# Minibinder variants against a tetratricopeptide repeat protein

The target is a tetratricopeptide repeat protein, or possibly one domain of it: MPANEREGTLKSLAGEAEQLAEQHSDEADVLVWQGIILASYARERGGLGALGTAGDARDALEKAIEIDPQGLNGSAYVTLGALYDRAPGRPLGFGNSDTAERMFQRALEIRPDGIDVNYYYAAFLKEEGNKQAAREHALRAVNGTARDNRQASDEALRRDAEALHNQL

The starting design is a 69-residue minibinder: MSKKVEAYVEIVKALVKYADDNQEELYELAMDFIASQPKEDREEVIKELEKILKNKPNYEKFRKFAEKQ

Predicted structure:
Amino acid sequence: MPANEREGTLKSLAGEAEQLAEQHSDEADVLVWQGIILASYARERGGLGALGTAGDARDALEKAIEIDPQGLNGSAYVTLGALYDRAPGRPLGFGNSDTAERMFQRALEIRPDGIDVNYYYAAFLKEEGNKQAAREHALRAVNGTARDNRQASDEALRRDAEALHNQL
Amino acid sequence: MSKKVEAYVEIVKALVKYADDNQEELYELAMDFIASQPKEDREEVIKELEKILKNKPNYEKFRKFAEKQ
């Protein structure tokens, strides 16, 4: 799918997710869904609008983990980690490396051999300049276990982890 | 049908409506989300989704998922 069509699709899904979350604001699973879609949309849209959308994703996910600390088997924490990692730091945005680290560590506690968890944490560690730890977690992602119902997604991330490991 | 089940159904309806290409990641997220629910809720959601997904491009993939539940 071309990038402009992907952005339009994600914008439409974000609208649907927002409406559902308003109707089901006490359902952690719905809030995690909203947060993940909004994070994906923020990544595709870019610019100043992306920062606002990323903040909405963060808010939904943080509310979700208050309701259910498992955060949809760690997915909320991986997404929050990526948001705090990629958003600009103060005063421009909410980005924060210490918060990103805490989110990734919580995700690792839930799924220590998860491909997604280890890949995104490795990318974070590389950007922080911690090359040795980044290499370790990239390798853990390469050797990780795909989730039963996430096979296509996790195998794509395994390939990304292989590429990352080769760079380190 | 509980409010939670209604939300899951609406999420999948939105994915089917807008995901005419490779939206595999979001589809898998939705199915994984359903699989993590208690058996009674899974069965109710699957029953509703069967009606919606029949004759849609991803129906055979949905059937394989549903059979495992």

The site on the target has a nonpolar helical surface that includes Leu13, Leu20, Trp33 and Ile36. Around it lie the target's Arg6 and Glu16, an acidic stretch from Asp26 to Asp29, and a loop running into a helix between Arg147 and Ser153. The binder meets this site mainly with helices 1 and 2.

All structures and effects on binding described here are computed predictions, not measurements. Each variant is made from the best design so far, called the parent, and compared with it.

## Ala14 to Leu and Glu24 to Ile

For the variant combining Ala14 to Leu with Glu24 to Ile, the predicted result is a gain in binding over the starting design. Leu14, in binder helix 1, rests against target Glu16 as the alanine does, and Ile24, in helix 2, takes over the contact with target Ala152. Binder Tyr18 gains a hydrogen bond to target Glu16, while binder Lys3 and Gln37 lose theirs to the target.

Both new side chains may bury more nonpolar surface, but their contributions cannot be separated. Both are carried forward.

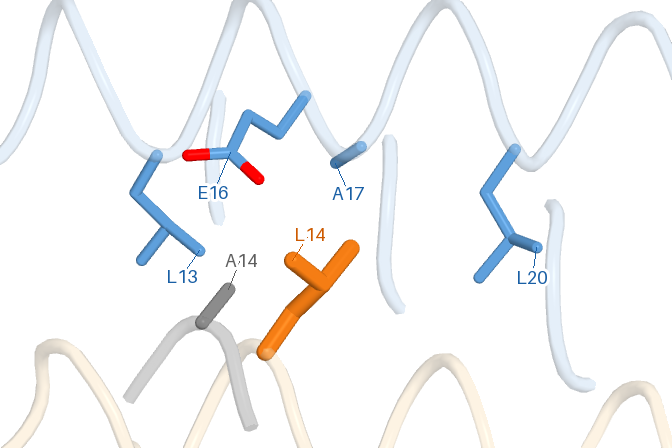
Ala14 to Leu, with the old side chain in gray, the new one in orange, and target Leu13, Glu16, Ala17 and Leu20 in blue. Dashes in these pictures mark polar contacts in a single prediction; a bond that most other predictions lack is treated as absent in the text.

## Glu28 to Trp

Glu28 to Trp reads as a large loss for predicted binding. In the parent, this helix 2 glutamate lies against target Arg150 and Ala152, hydrogen bonding to target Ser153 and the backbone there. The variant has no reliably modelled position on the target.

A carboxylate suits the exposed backbone amides at the start of a helix, and a bulky indole probably cannot stand in for it. Glu28 stays.

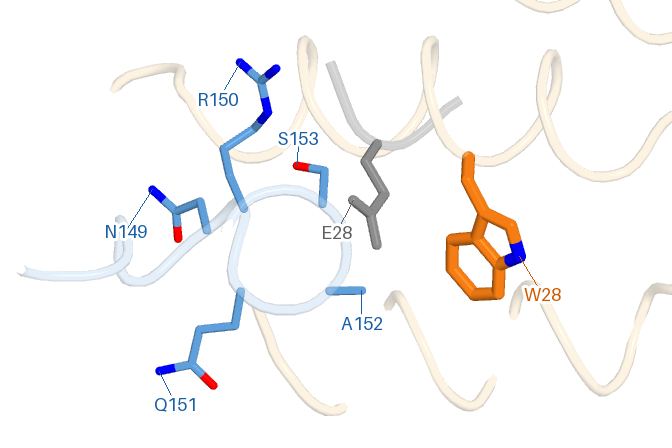
Glu28 to Trp, beside target Asn149 through Ser153.

## Leu14 to Arg

With Leu14 to Arg on the binder, predicted binding is down from the parent. The arginine keeps the contact with target Glu16, adds a salt bridge to it, and reaches target Leu20 and Trp33. Binder Asp32 stops packing against target Asn149.

The cost of placing a charge beside nonpolar residues may outweigh the new salt bridge. The parent keeps Leu14.

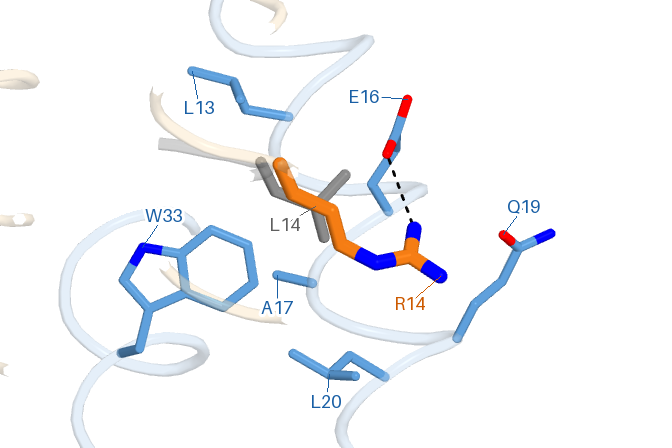
Leu14 to Arg, among target residues including Glu16, Leu20 and Trp33.

## Ala7 to Ile

Ala7 to Ile is predicted to help binding. Alanine at this helix 1 position touches only target His24, whereas isoleucine also reaches target Val30. Nearby, binder Lys3 gains salt bridges to target Asp26 and Glu27, although binder Lys17 loses its bridge to target Glu16.

The larger branched side chain plausibly fills space that alanine leaves open and settles this end of the helix against the acidic stretch. Ile7 joins the parent.

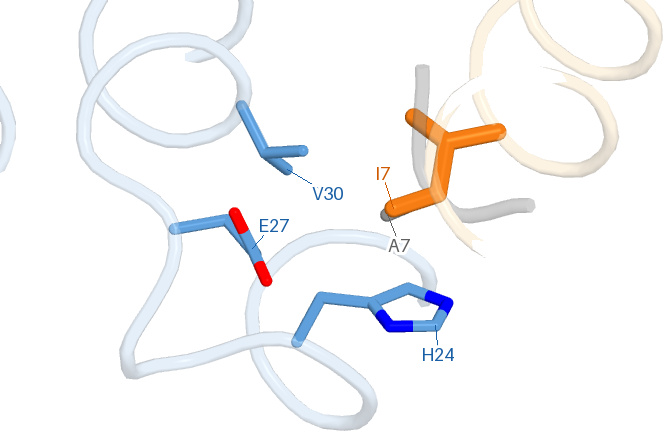
Ala7 to Ile, with target His24, Glu27 and Val30.

## Glu28 to Leu

Compared with the parent, the binder carrying Glu28 to Leu shows a large loss of computed affinity. The glutamate's hydrogen bonds around target Ser153 are beyond a leucine side chain, and no dependable complex emerges.

Leucine is much closer to glutamate in size than tryptophan is, so missing polar chemistry is a likelier common explanation than bulk. The replacement is dropped.

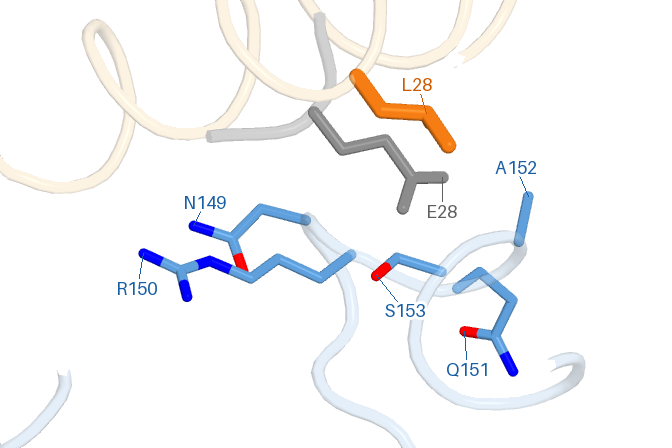
Glu28 to Leu, near target Arg150, Ala152 and Ser153.

## Phe33 to Glu and Phe62 to Glu

When Phe33 to Glu and Phe62 to Glu are examined together, the result is a large predicted loss of binding. In the parent, Phe33 of helix 2 sits against target Val32, Trp33 and Leu72, while binder Phe62, in helix 4, has no consistent contact with the target. The variant cannot be placed with confidence.

A carboxylate is a poor match for that nonpolar patch, but either replacement could be responsible. Neither is kept.

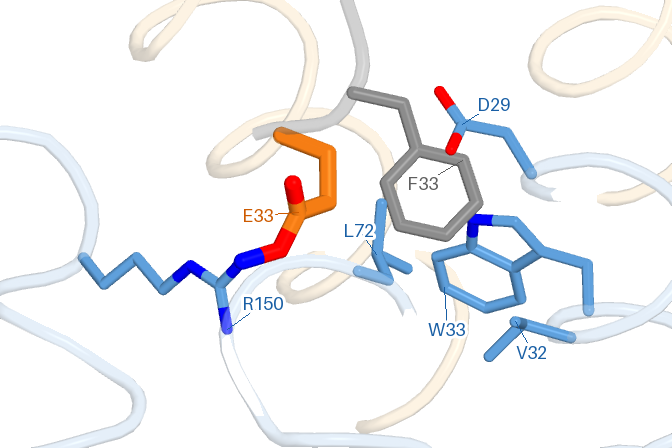
Phe33 to Glu, with target Asp29, Val32, Trp33, Leu72 and Arg150.

## Glu25 to Asp

Glu25 to Asp comes out as a gain for modelled binding. The glutamate, early in helix 2, only grazes target Ile36, Arg43 and Ser153, while the aspartate forms a salt bridge with target Arg6. Binder Leu15 also gains contact with target Leu13.

The charge is unchanged, so the benefit probably comes from where the shorter side chain holds it. Asp25 is carried forward.

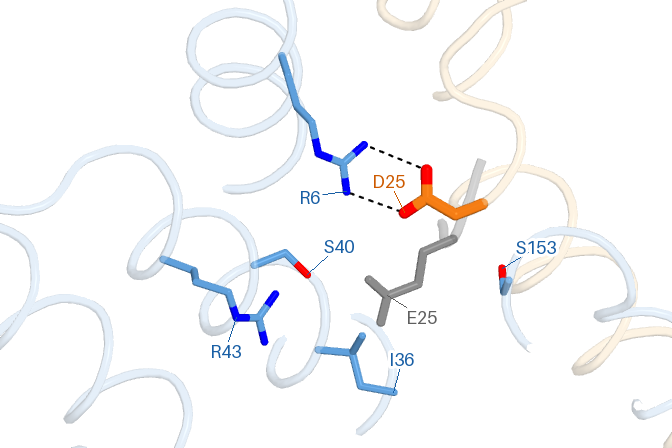
Glu25 to Asp, with target Arg6, Ile36, Ser40, Arg43 and Ser153.

## Phe62 to Glu

With Phe62 to Glu alone, predicted binding is sharply down. The phenylalanine makes no lasting contact with the target, yet without it the binder has no well-defined placement.

Interface contacts do not explain this. The ring may support the binder's own fold, which a charge could disturb. Since this replacement is so costly by itself, the earlier pair says little about Phe33 to Glu. Phe62 remains.

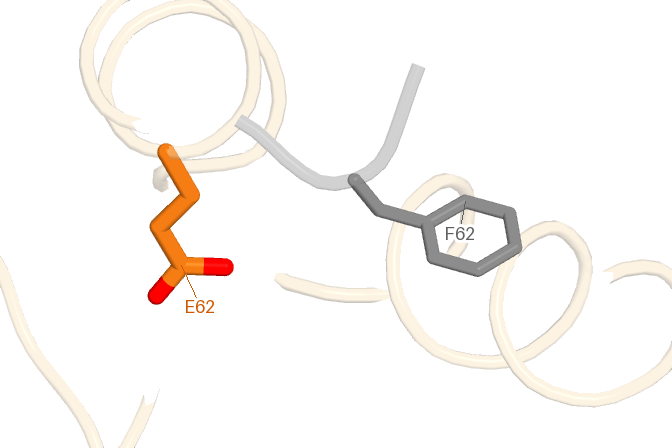
Phe62 to Glu, with the variant overlaid on the parent's pose and no target residue near enough to draw.

## Asp32 to Ser and Phe65 to Arg

Together, Asp32 to Ser and Phe65 to Arg are expected to hinder binding severely. In the parent, Asp32 of helix 2 contacts target Asn149 and forms a salt bridge with target Arg150, and Phe65 of helix 4 leans on the same asparagine. The variant's bound arrangement is uncertain.

Removing a negative charge and adding a positive one near an arginine-bearing loop could be unfavorable, though neither effect is isolated. Both replacements are discarded.

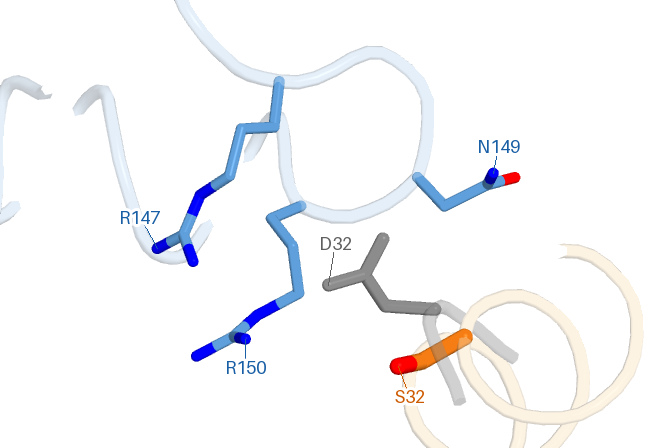
Asp32 to Ser, with the variant overlaid on the parent's pose beside target Arg147, Asn149 and Arg150.

## Gln23 to Ile

Relative to the parent, the Gln23 to Ile variant shows much lower predicted affinity. The glutamine, in the loop between binder helices 1 and 2, hydrogen bonds to target Arg6. Isoleucine instead lies against target Thr9 and Leu10, and the backbone hydrogen bond between binder Tyr18 and target Thr9 disappears.

The new packing apparently does not repay the lost polar contacts, and a branched residue may also strain the loop. Gln23 stays.

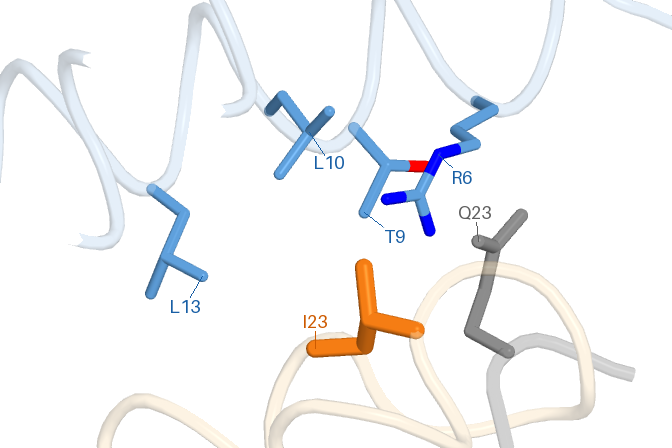
Gln23 to Ile, with target Arg6, Thr9, Leu10 and Leu13.

## Ala30 to Gly

For Ala30 to Gly, the computed result is a large loss of binding. Either residue at this helix 2 position only brushes target Trp33, so the direct contact explains little. Elsewhere, binder Lys4 loses its salt bridge to target Glu27, and binder Leu15 leaves target Leu13.

Glycine favors helices much less than alanine does and may loosen this one. The parent retains Ala30.

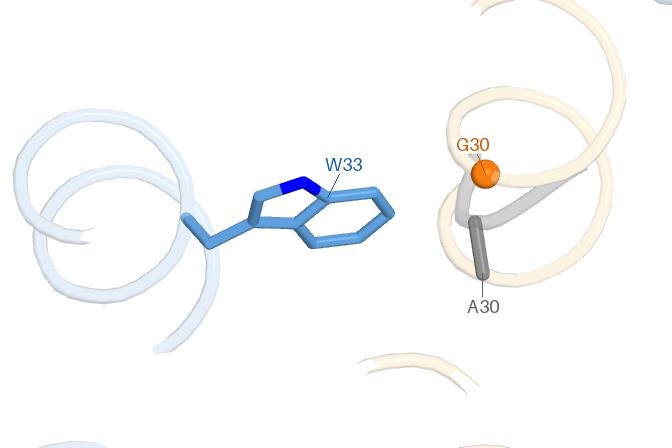
Ala30 to Gly, next to target Trp33.

## Met31 to Phe

Met31 to Phe registers as a gain for predicted binding. The methionine, in helix 2, has only marginal contact with target Asn149, and the phenylalanine has no persistent target contact. Binder Gln23 gains a hydrogen bond to target Thr9, while binder Ile7, Tyr8 and Glu10 lose some packing.

These contacts offer no clear reason for the gain, which may come from firmer packing within the binder. Phe31 enters the parent.

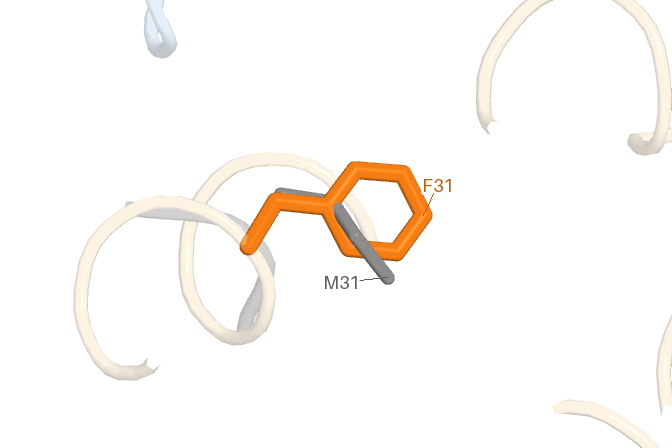
Met31 to Phe, with no target residue close enough to show.

## Tyr18 to Asn

With Tyr18 to Asn, modelled binding falls far below the parent's. The tyrosine, late in helix 1, covers target Ser12, Leu13 and Glu16, hydrogen bonds to that glutamate, and has a backbone hydrogen bond with target Thr9. Asparagine scarcely reaches Thr9. The whole binder shifts, bringing its Lys4 against target Leu20 and His24 and breaking the salt bridge from its Lys3 to target Glu27.

The tyrosine's broad ring and polar tip seem to hold helix 1 in register, and Tyr18 is kept.

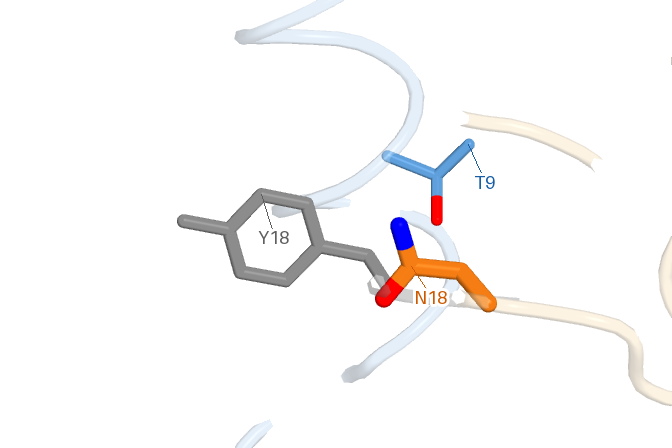
Tyr18 to Asn near target Thr9, with the parent overlaid on the variant's pose.

## Ile11 to Tyr

Ile11 to Tyr is predicted to hinder binding. Both side chains reach from helix 1 to target Leu20 and Trp33, but with tyrosine present, binder Leu15 loses its own contact with that tryptophan.

The larger, more polar ring may fit this nonpolar surface less well and crowd its neighbor. Ile11 remains.

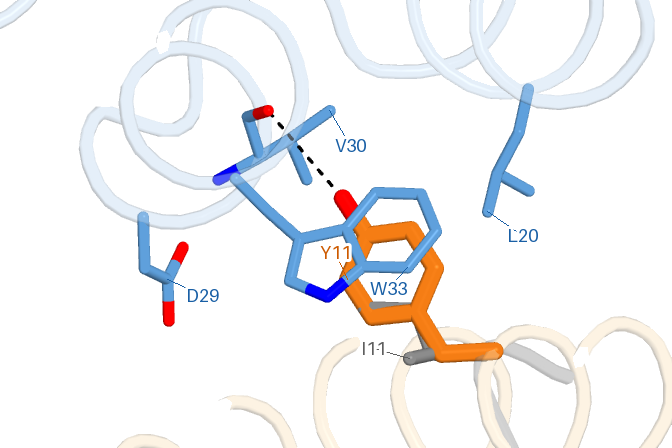
Ile11 to Tyr, with target Leu20, Asp29, Val30 and Trp33.

## Glu28 to Asp and Leu29 to Ile

Against the parent, the binder carrying Glu28 to Asp and Leu29 to Ile shows a large drop in expected affinity. Asp28 still touches target Arg150 but lacks the glutamate's hydrogen bonds to the backbone of target Gln151, Ala152 and Ser153 and to the serine side chain. Binder Ile29 preserves the leucine's contacts with target Trp33 and Ile36.

The likely reading is that aspartate has the charge but not the reach, although the pair does not isolate it. Neither replacement is adopted.

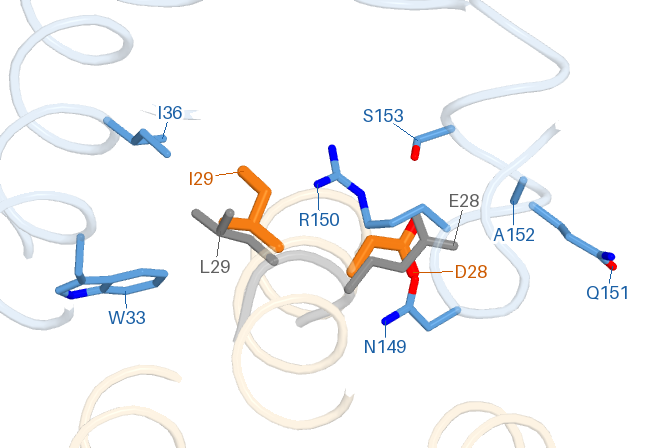
Glu28 to Asp and Leu29 to Ile, with target Trp33, Ile36 and Asn149 through Ser153.

## Leu29 to Ile and Phe33 to Met

For Leu29 to Ile combined with Phe33 to Met, the prediction is binding about level with the parent's. Binder Ile29 keeps contact with target Ile36 but not Trp33. Binder Met33 retains target Trp33 and Leu72 and exchanges target Val32 for Asp29.

This face of helix 2 appears to tolerate some other nonpolar shapes, which also points toward Asp28 as the trouble in the preceding variant. The parent is unchanged.

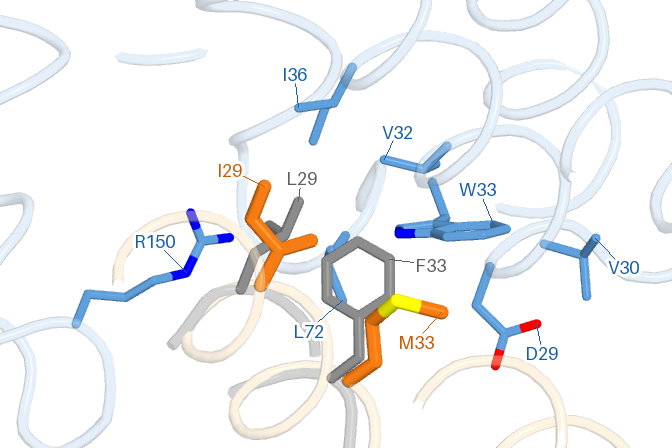
Leu29 to Ile and Phe33 to Met, among target residues including Asp29, Val32, Trp33, Ile36 and Leu72.

## Glu10 to Phe

Glu10 to Phe amounts to a large loss for computed binding. In this parent the helix 1 glutamate has no regular partner on the target. Phenylalanine reaches target Leu20, but binder Lys3, Glu28 and Ala30 lose packing against target Glu27, Asn149 and Trp33, respectively.

The ring may disturb how the binder sits, or the glutamate may help stabilize its own helix; the contacts do not settle which. Glu10 stays.

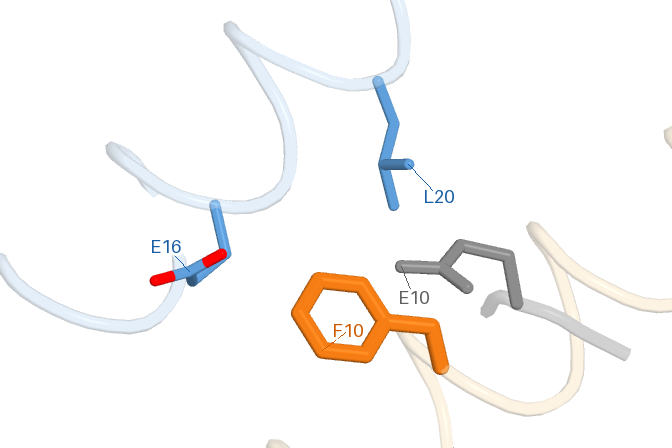
Glu10 to Phe, with target Glu16 and Leu20.

## Ala30 to Gly alongside Phe31

With Ala30 to Gly made in the parent that now carries Phe31, predicted binding is down. Here the alanine rests on target Trp33, and glycine gives up that contact. Binder Leu15 also loses contact with the tryptophan, while binder Leu14 gains it.

Glycine is unfavorable whether the alanine sits against the target or only skims it, which fits a role in keeping helix 2 stable. Ala30 is retained.

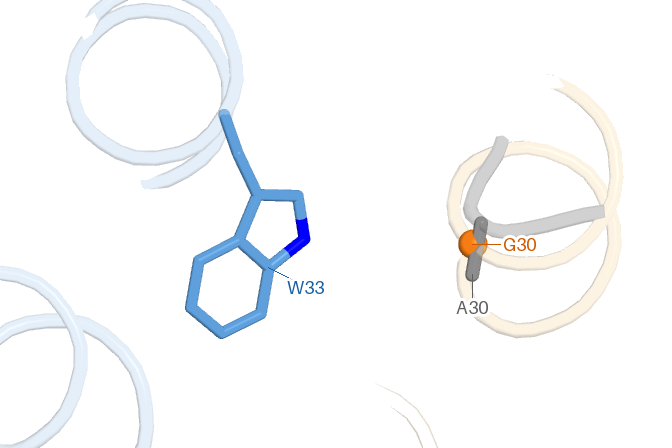
Ala30 to Gly, shown with target Trp33.

## The resulting design

The best design overall is the Met31 to Phe variant, which also carries Ala7 to Ile, Ala14 to Leu, Glu24 to Ile and Glu25 to Asp. Its interface is modelled with confidence, and its predicted binding is far better than that of the starting design.

Its sequence is: MSKKVEIYVEIVKLLVKYADDNQIDLYELAFDFIASQPKEDREEVIKELEKILKNKPNYEKFRKFAEKQ

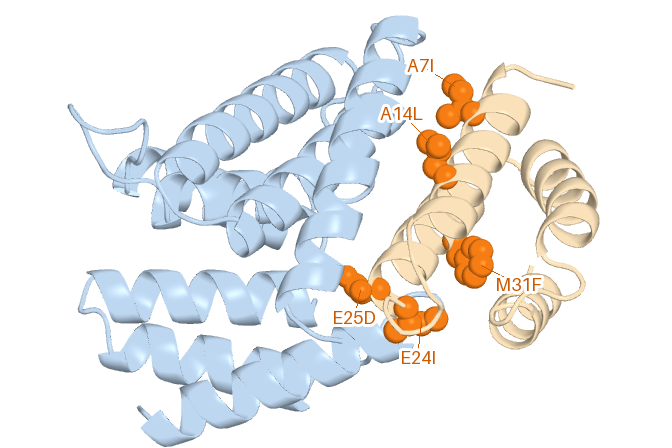
The whole complex, with the target in pale blue, the binder in pale orange, and side chains that differ from the start as orange spheres.

## What the target wants from a binder

Along binder helix 1, the predictions favor aliphatic side chains: Ile7 against target His24 and Val30, Ile11 and Leu15 around target Trp33, and leucine over arginine at position 14. Binder Tyr18 adds both packing and a hydrogen bond at target Glu16. On helix 2, positions 29 and 33 cover the nonpolar surface, where isoleucine with methionine does about as well as leucine with phenylalanine.

Around that surface, the predictions favor precisely placed polar groups. The clearest is binder Glu28, whose length and carboxylate suit the target backbone from Gln151 to Ser153. Binder Asp25 and Asp32 pair with target Arg6 and Arg150, binder Lys3 and Lys4 meet the acidic stretch, and binder Gln23 hydrogen bonds to target Thr9. Away from direct contact, phenylalanine is preferred at binder positions 31 and 62, possibly for the sake of the fold.

The predictions argue against nonpolar replacements at binder positions 10, 23 and 28, tyrosine at 11, asparagine at 18, glycine at 30 and glutamate at 62, even where such a replacement adds a new contact.